# A nanobody against a putative pterin-4-alpha-carbinolamine dehydratase

A proline, set in a short helix with a loop close by, marked this site on a putative pterin-4-alpha-carbinolamine dehydratase from an Actinomycetes bacterium. The binder was a 123-residue nanobody (VHH), numbered here sequentially along its chain, as is the target. All structures and outcomes below were computed, and none was measured in a laboratory.

Target sequence: MRPQLLTAIELPSQLALIPQWDSNGISISRNFHASSFPAVISWVVSIATESERVDHHPDLDIRWTTLHVILSSHDLGGLTQRDIDLAITIDLICR

Starting nanobody: QVQLVESGGGLVQAGGSLRLSCAASGRTGTILVMAWFRQAPGKEREFVAAVDDEGNTDYADSVKGRFTISRDNAKNTVFLQMNSLKPEDTAVYYCAAYVQVRVGGYYEIYIYWGQGTQVTVSS

This is the structural model for those sequences.
Amino acid sequence: MRPQLLTAIELPSQLALIPQWDSNGISISRNFHASSFPAVISWVVSIATESERVDHHPDLDIRWTTLHVILSSHDLGGLTQRDIDLAITIDLICR
Amino acid sequence: QVQLVESGGGLVQAGGSLRLSCAASGRTGTILVMAWFRQAPGKEREFVAAVDDEGNTDYADSVKGRFTISRDNAKNTVFLQMNSLKPEDTAVYYCAAYVQVRVGGYYEIYIYWGQGTQVTVSS
């Protein structure tokens, strides 16, 4: 199935599924704070595995025990269901 | 910058009705969507209803058939008609506005929130 940009009317309900993520309507982002640097790396490995499975990849920035994650559908210039779905999975990984 | 002010909350008996309103002011630009959310004590904030600038609507399953969202684009005001109220509808209700803003050569969507209005439904 081809991904499609979320329409404006879909944003409130979809972003409500990921309330801890920041959004500017084009991308979503969140900081995750781990107990240690190896814990961050473990999260990144798990995120990488899921990203390969669904063929959708976030930007990841690691600063010691903080992981900053950014999701967007760059080829379409905005947010799609793939961004929302992966954000939900990442919330579960980085618990 | 956009300011949102909710009104119309209060105490009502189960089965009753309330009408919420929310007015947006300031540099409103293009408000693509206005929405209502609610948060009960000890629970996460949840989506209730949304309406875009063309009149398309979206509702949470829990309120379909009982709540009606509408919008006056000229006044940048959104309304939520809440009928057949139940004790589980008790919450602080928040208005949100999804505003299209030009940033450089791009459009982004900024989300603004109101302060909330309490709705209490007694049994």

In the starting model, the target's P12 lay among the binder's V33, A35, F37, F47, A50 and Y98. Along the same helix, the target's A8 met the binder's L32 and V33, I9 met V33, D52 and D58, and S13 touched F47 and formed a hydrogen bond with D58. The binder's E108 and I109, in CDR3, reached the target's loop at N24, G25 and I26. Each round made substitutions in the best design so far, called the parent.

## The rim near the target's I9 and I26

Round 1 combined N56Q in CDR2 with Y107D in CDR3, which on this prediction made binding stronger. Binder position 56 only grazed the target's I9, and position 107 only grazed I26, both before and after. Lengthening an amide and trading an aromatic ring for a carboxylate thus left the contacts as they were. The gain had no visible cause and could not be assigned to either substitution. Both were carried forward.

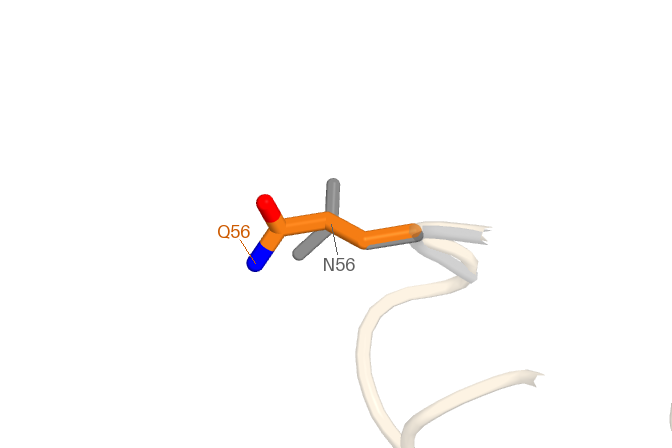
N56Q, with no target residue near enough to draw; close-ups show the old side chain in gray, the new one in orange and target residues in blue. Here and below, any dashes link polar atoms that lie close in one sampled model; the text follows the consensus of the predictions, so the two can differ.

In round 2, the binder carrying Q56W showed a loss of predicted affinity compared with the parent. Like glutamine, tryptophan merely brushed the target's I9. The large ring may have added exposed hydrophobic surface with nothing to bury it against. Q56 stayed.

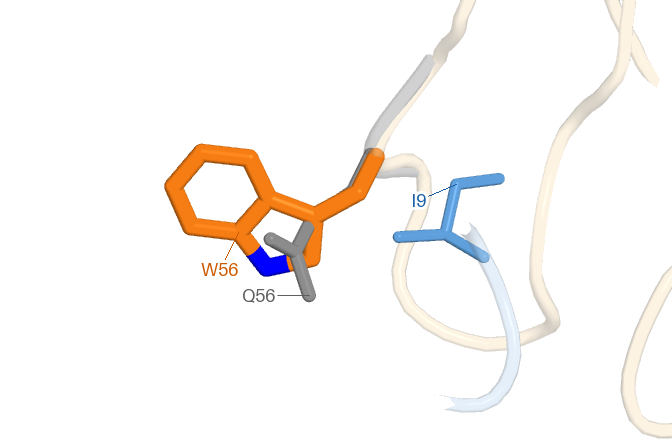
Q56W beside the target's I9.

## CDR3 at the helix and loop

Once Y98W was made in round 3, the modelled interaction was severely undermined. The parent's Y98, in CDR3, rested against the target's P12, an arrangement that suits an aromatic face and a proline ring. The variant could not be placed reliably on the target. Tryptophan is also aromatic, but its larger ring system may not have fitted, and Y98 was retained.

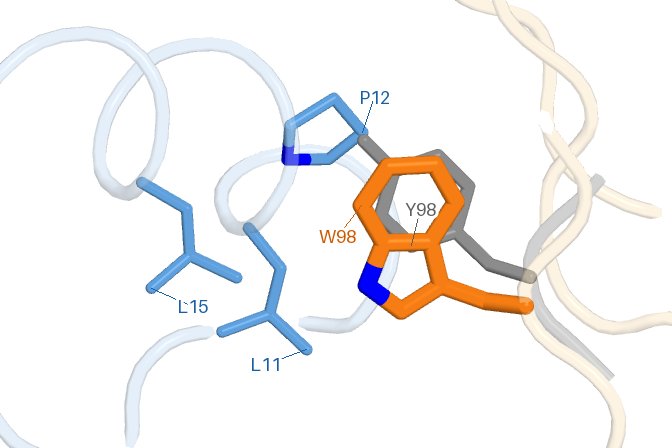
Y98W with the target's L11, P12 and L15.

The predicted affinity of round 4's E108K variant came out behind the parent's. The binder's E108 had touched the target's N24. Lysine touched both N24 and I26, while the neighboring I109 gained a contact with L11 and a backbone hydrogen bond to G25. These added contacts did not explain the loss, although the reversed charge may have mattered. E108 was kept.

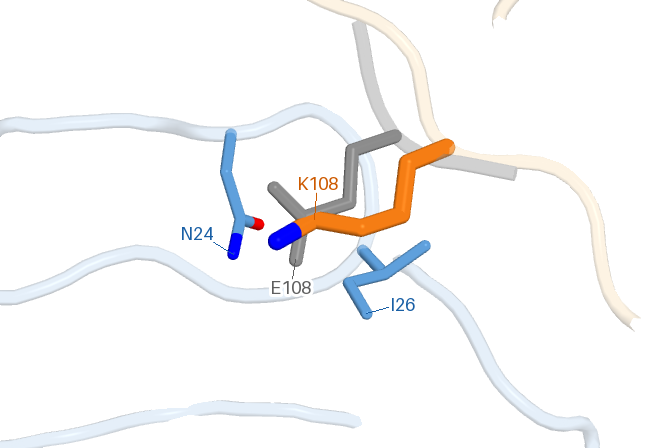
E108K with the target's N24 and I26.

## CDR2 and the pocket around the target's P12

Round 5 introduced T57Y, which was predicted to make binding little different. Threonine and tyrosine both made only glancing contact with the target's I9. This CDR2 position apparently had room for a ring but no use for one, and the parent was unchanged.

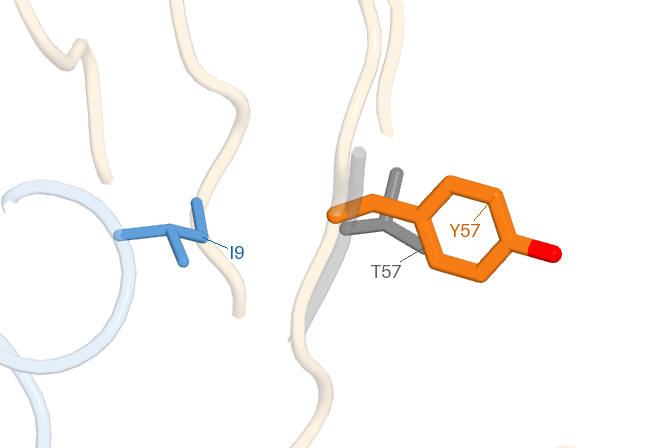
T57Y near the target's I9.

In round 6, the binder carrying V51Y and D58T showed a large loss of computed affinity. In the parent's CDR2, V51 had skimmed the target's I9, while D58 lay against I9 and hydrogen-bonded to S13. The variant had no dependable bound arrangement. Threonine may have been too short to reach S13, or tyrosine too bulky at position 51, but the effects were not separated. Neither was adopted.

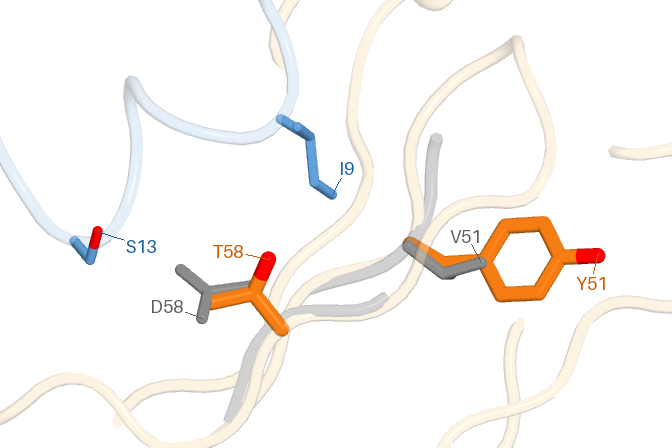
D58T and V51Y, laid onto the parent's pose, with the target's I9 and S13.

With A35L in round 7, the predicted interaction was greatly weakened. The methyl group of the binder's A35, in CDR1, had sat against the target's P12, and with leucine the model found no convincing complex. Alanine probably left a hollow for the proline that a branched side chain would fill. A35 stayed.

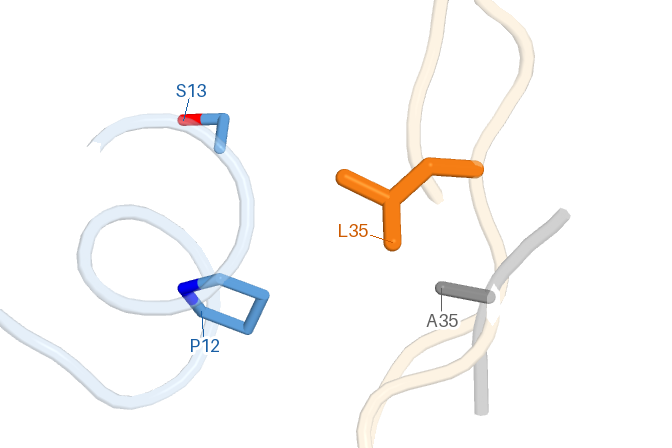
A35L with the target's P12 and S13.

Round 8 paired Y98F with E108N, and the predicted affinity fell far behind the parent's. Phenylalanine still met the target's P12, but asparagine lost the contact that glutamate had made with N24. The backbone hydrogen bond from the binder's I109 to N24 also disappeared. This suggested a loosened hold on the loop, though either the missing hydroxyl at 98 or the shorter, neutral residue at 108 could have been responsible. Both were discarded.

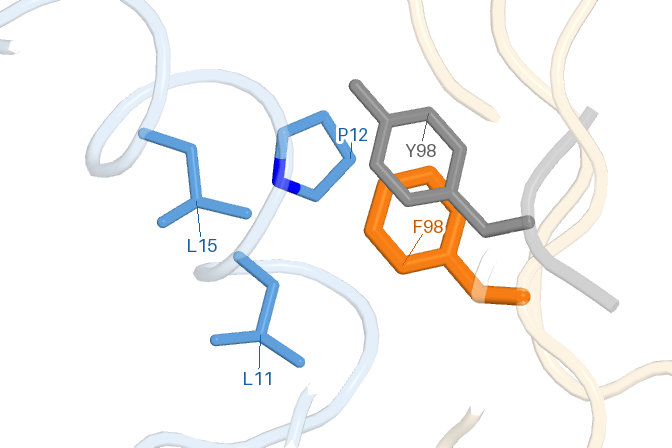
Y98F with the target's L11, P12 and L15.

## The flanks of the helix and loop

Round 9 tested Y106R in CDR3, which the prediction indicated would strengthen binding. Tyrosine had hardly reached the target's I26, whereas arginine settled against it. Arginine's long, flexible chain can lie along a hydrophobic residue while its charged tip stays in water, which may explain the gain. R106 became part of the parent.

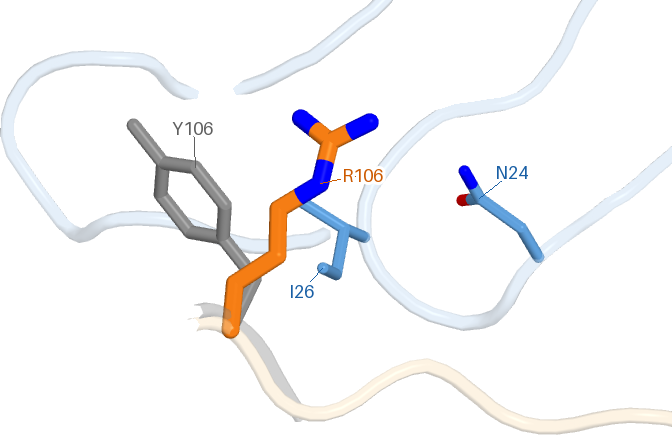
Y106R with the target's N24 and I26.

In round 10, the binder carrying D52E and D58Y showed a steep drop in modelled affinity. Both CDR2 aspartates had lain against the target's I9, with D58 also bonded to S13, and the variant's position on the target was uncertain. Larger side chains may have crowded the helix. As in round 6, replacing D58 accompanied a large predicted loss, but again it was not changed alone. Both aspartates were retained.

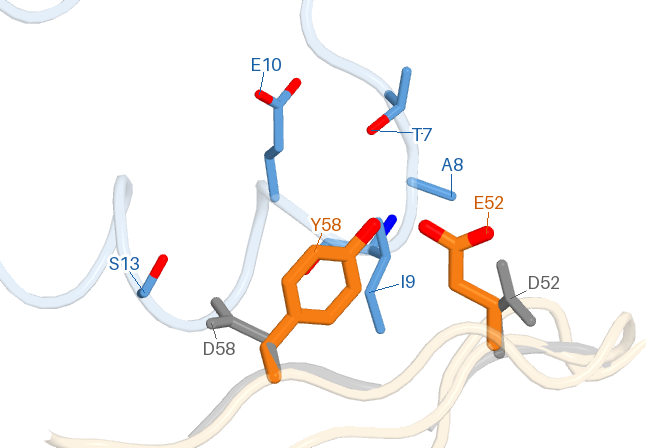
D58Y and D52E, laid onto the parent's pose, with the target's T7, A8, I9, E10 and S13.

Once I109L was made in round 11, the computed interaction was weakened. Leucine preserved isoleucine's backbone hydrogen bond to the target's N24 and its contact with G25, and it added packing against N24. However, the binder's E108 lost its own contact with N24. Moving the side-chain branch may have shifted this stretch of CDR3, and I109 stayed.

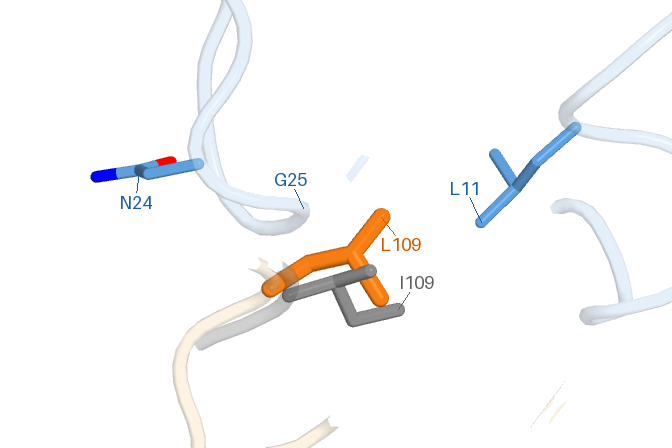
I109L with the target's L11, N24 and G25.

For round 12's variant, L32Y with I111V, predicted affinity came out well below the parent's. The binder's L32, in CDR1, had rested on the target's A8, while I111 in CDR3 had only a marginal contact with L15. No trustworthy complex emerged. A tyrosine might have been too large against A8, but a contribution from the shorter valine could not be excluded. Neither was kept.

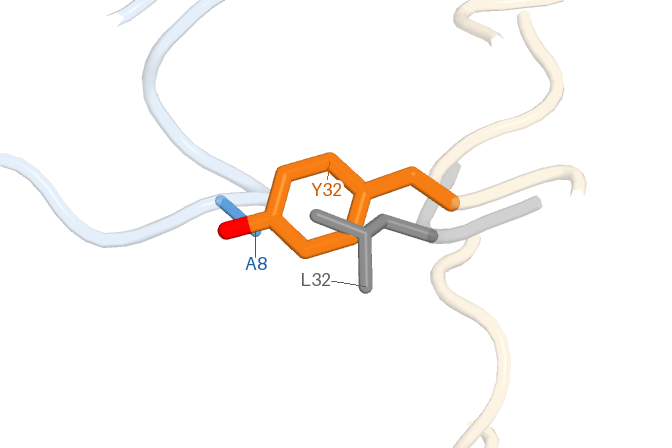
L32Y beside the target's A8.

## Along CDR3

Round 13 combined Y98W with R106K, which on this prediction made binding much weaker. Tryptophan did reach the target's P12 here, but lysine did not maintain arginine's contact with I26. The binder's L32, V33 and E108 also lost contacts with the target's A8, I9 and N24, respectively, as though the nanobody had been nudged out of place. Y98W alone had caused a large predicted loss in round 3, so the cost of R106K remained unclear. The parent stood.

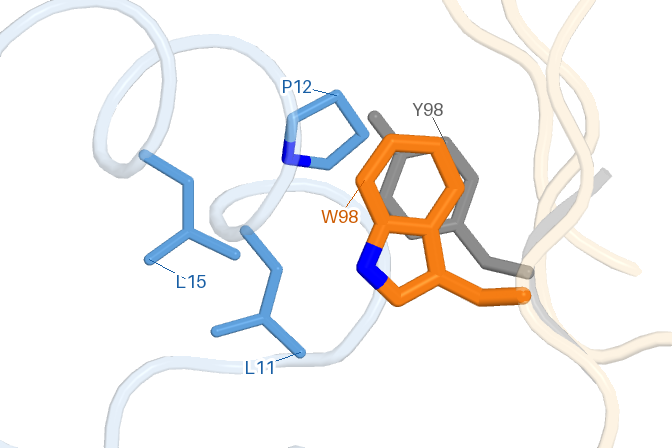
Y98W with the target's L11, P12 and L15.

In round 14, the binder carrying Q100R showed essentially no change in predicted affinity. Neither glutamine nor arginine made lasting contact with the target, so the added charge apparently had no partner. Q100 was left in place.

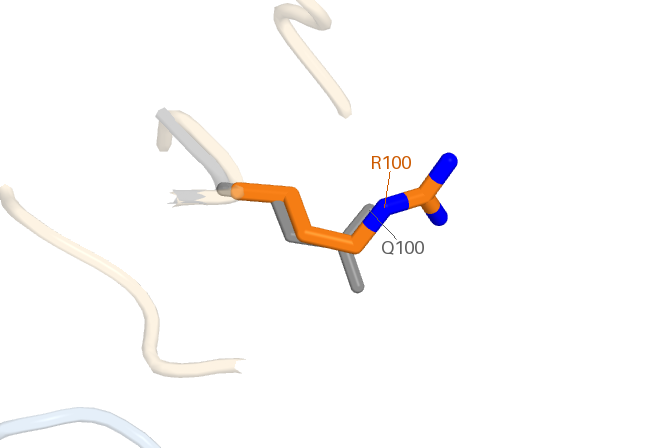
Q100R, with no target residue near enough to draw.

With Y110R in round 15, the modelled interaction was strengthened. Neither residue touched the target consistently, so direct contacts did not explain the gain. An effect on the shape or charge of CDR3 was possible, particularly next to I109. R110 was carried forward.

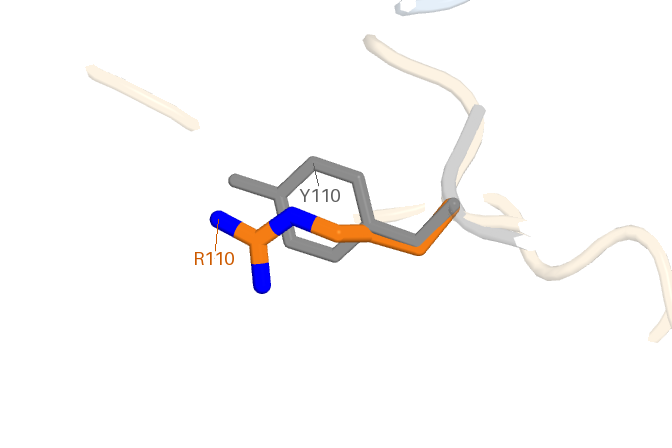
Y110R, with no target residue near enough to draw.

The predicted affinity of round 16's Y98R variant came out far behind the parent's. Tyrosine had lain against the target's P12, and with arginine the model could not settle on a binding position. The substitution removed an aromatic face and put a charge into a largely nonpolar pocket, either of which could have been costly. Y98 stayed.

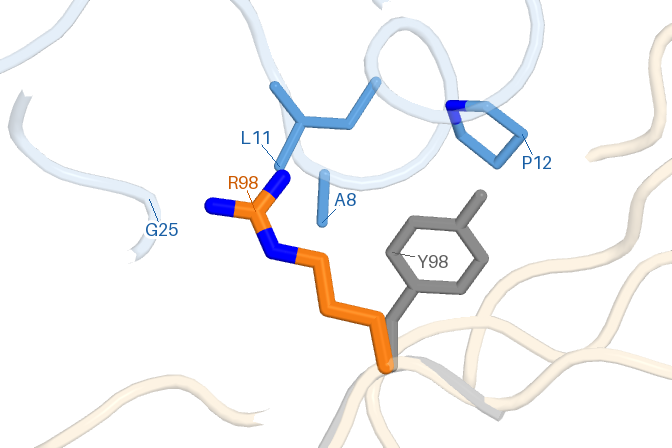
Y98R, laid onto the parent's pose, with the target's A8, L11, P12 and G25.

## What the predictions favored

The best design came from round 15 and carried N56Q, Y106R, Y107D and Y110R. Its predicted binding was far better than the starting nanobody's, and its interface was modelled with confidence.

Final nanobody: QVQLVESGGGLVQAGGSLRLSCAASGRTGTILVMAWFRQAPGKEREFVAAVDDEGQTDYADSVKGRFTISRDNAKNTVFLQMNSLKPEDTAVYYCAAYVQVRVGGRDEIRIYWGQGTQVTVSS

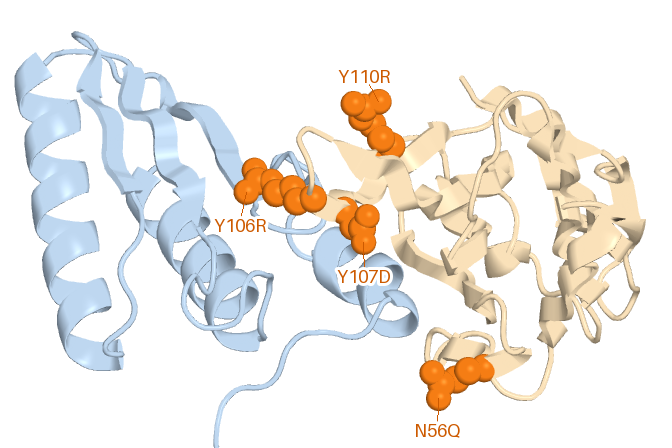
The final complex, with the target in pale blue, the binder in pale orange and side chains that differ from the start as orange spheres.

The predictions favored a close-fitting, largely nonpolar pocket for the target's P12, formed by the binder's V33, A35, F37, F47, A50 and Y98. Position 35 did better with alanine than leucine, and position 98 better with tyrosine than tryptophan or arginine. Along the helix, the best design kept L32 against the target's A8, D52 against I9 and D58 hydrogen-bonded to S13, although these were only tested in paired substitutions.

At the target's loop, the predictions favored arginine at binder position 106 against I26, glutamate at 108 beside N24, and isoleucine at 109 with its backbone bonded to N24. The gains came at the periphery, where polar or charged residues replaced tyrosines, though an arginine at 100 added nothing. The changes to avoid were extra bulk or charge around P12, tryptophan at 56, and substitutions that loosened the hold on N24.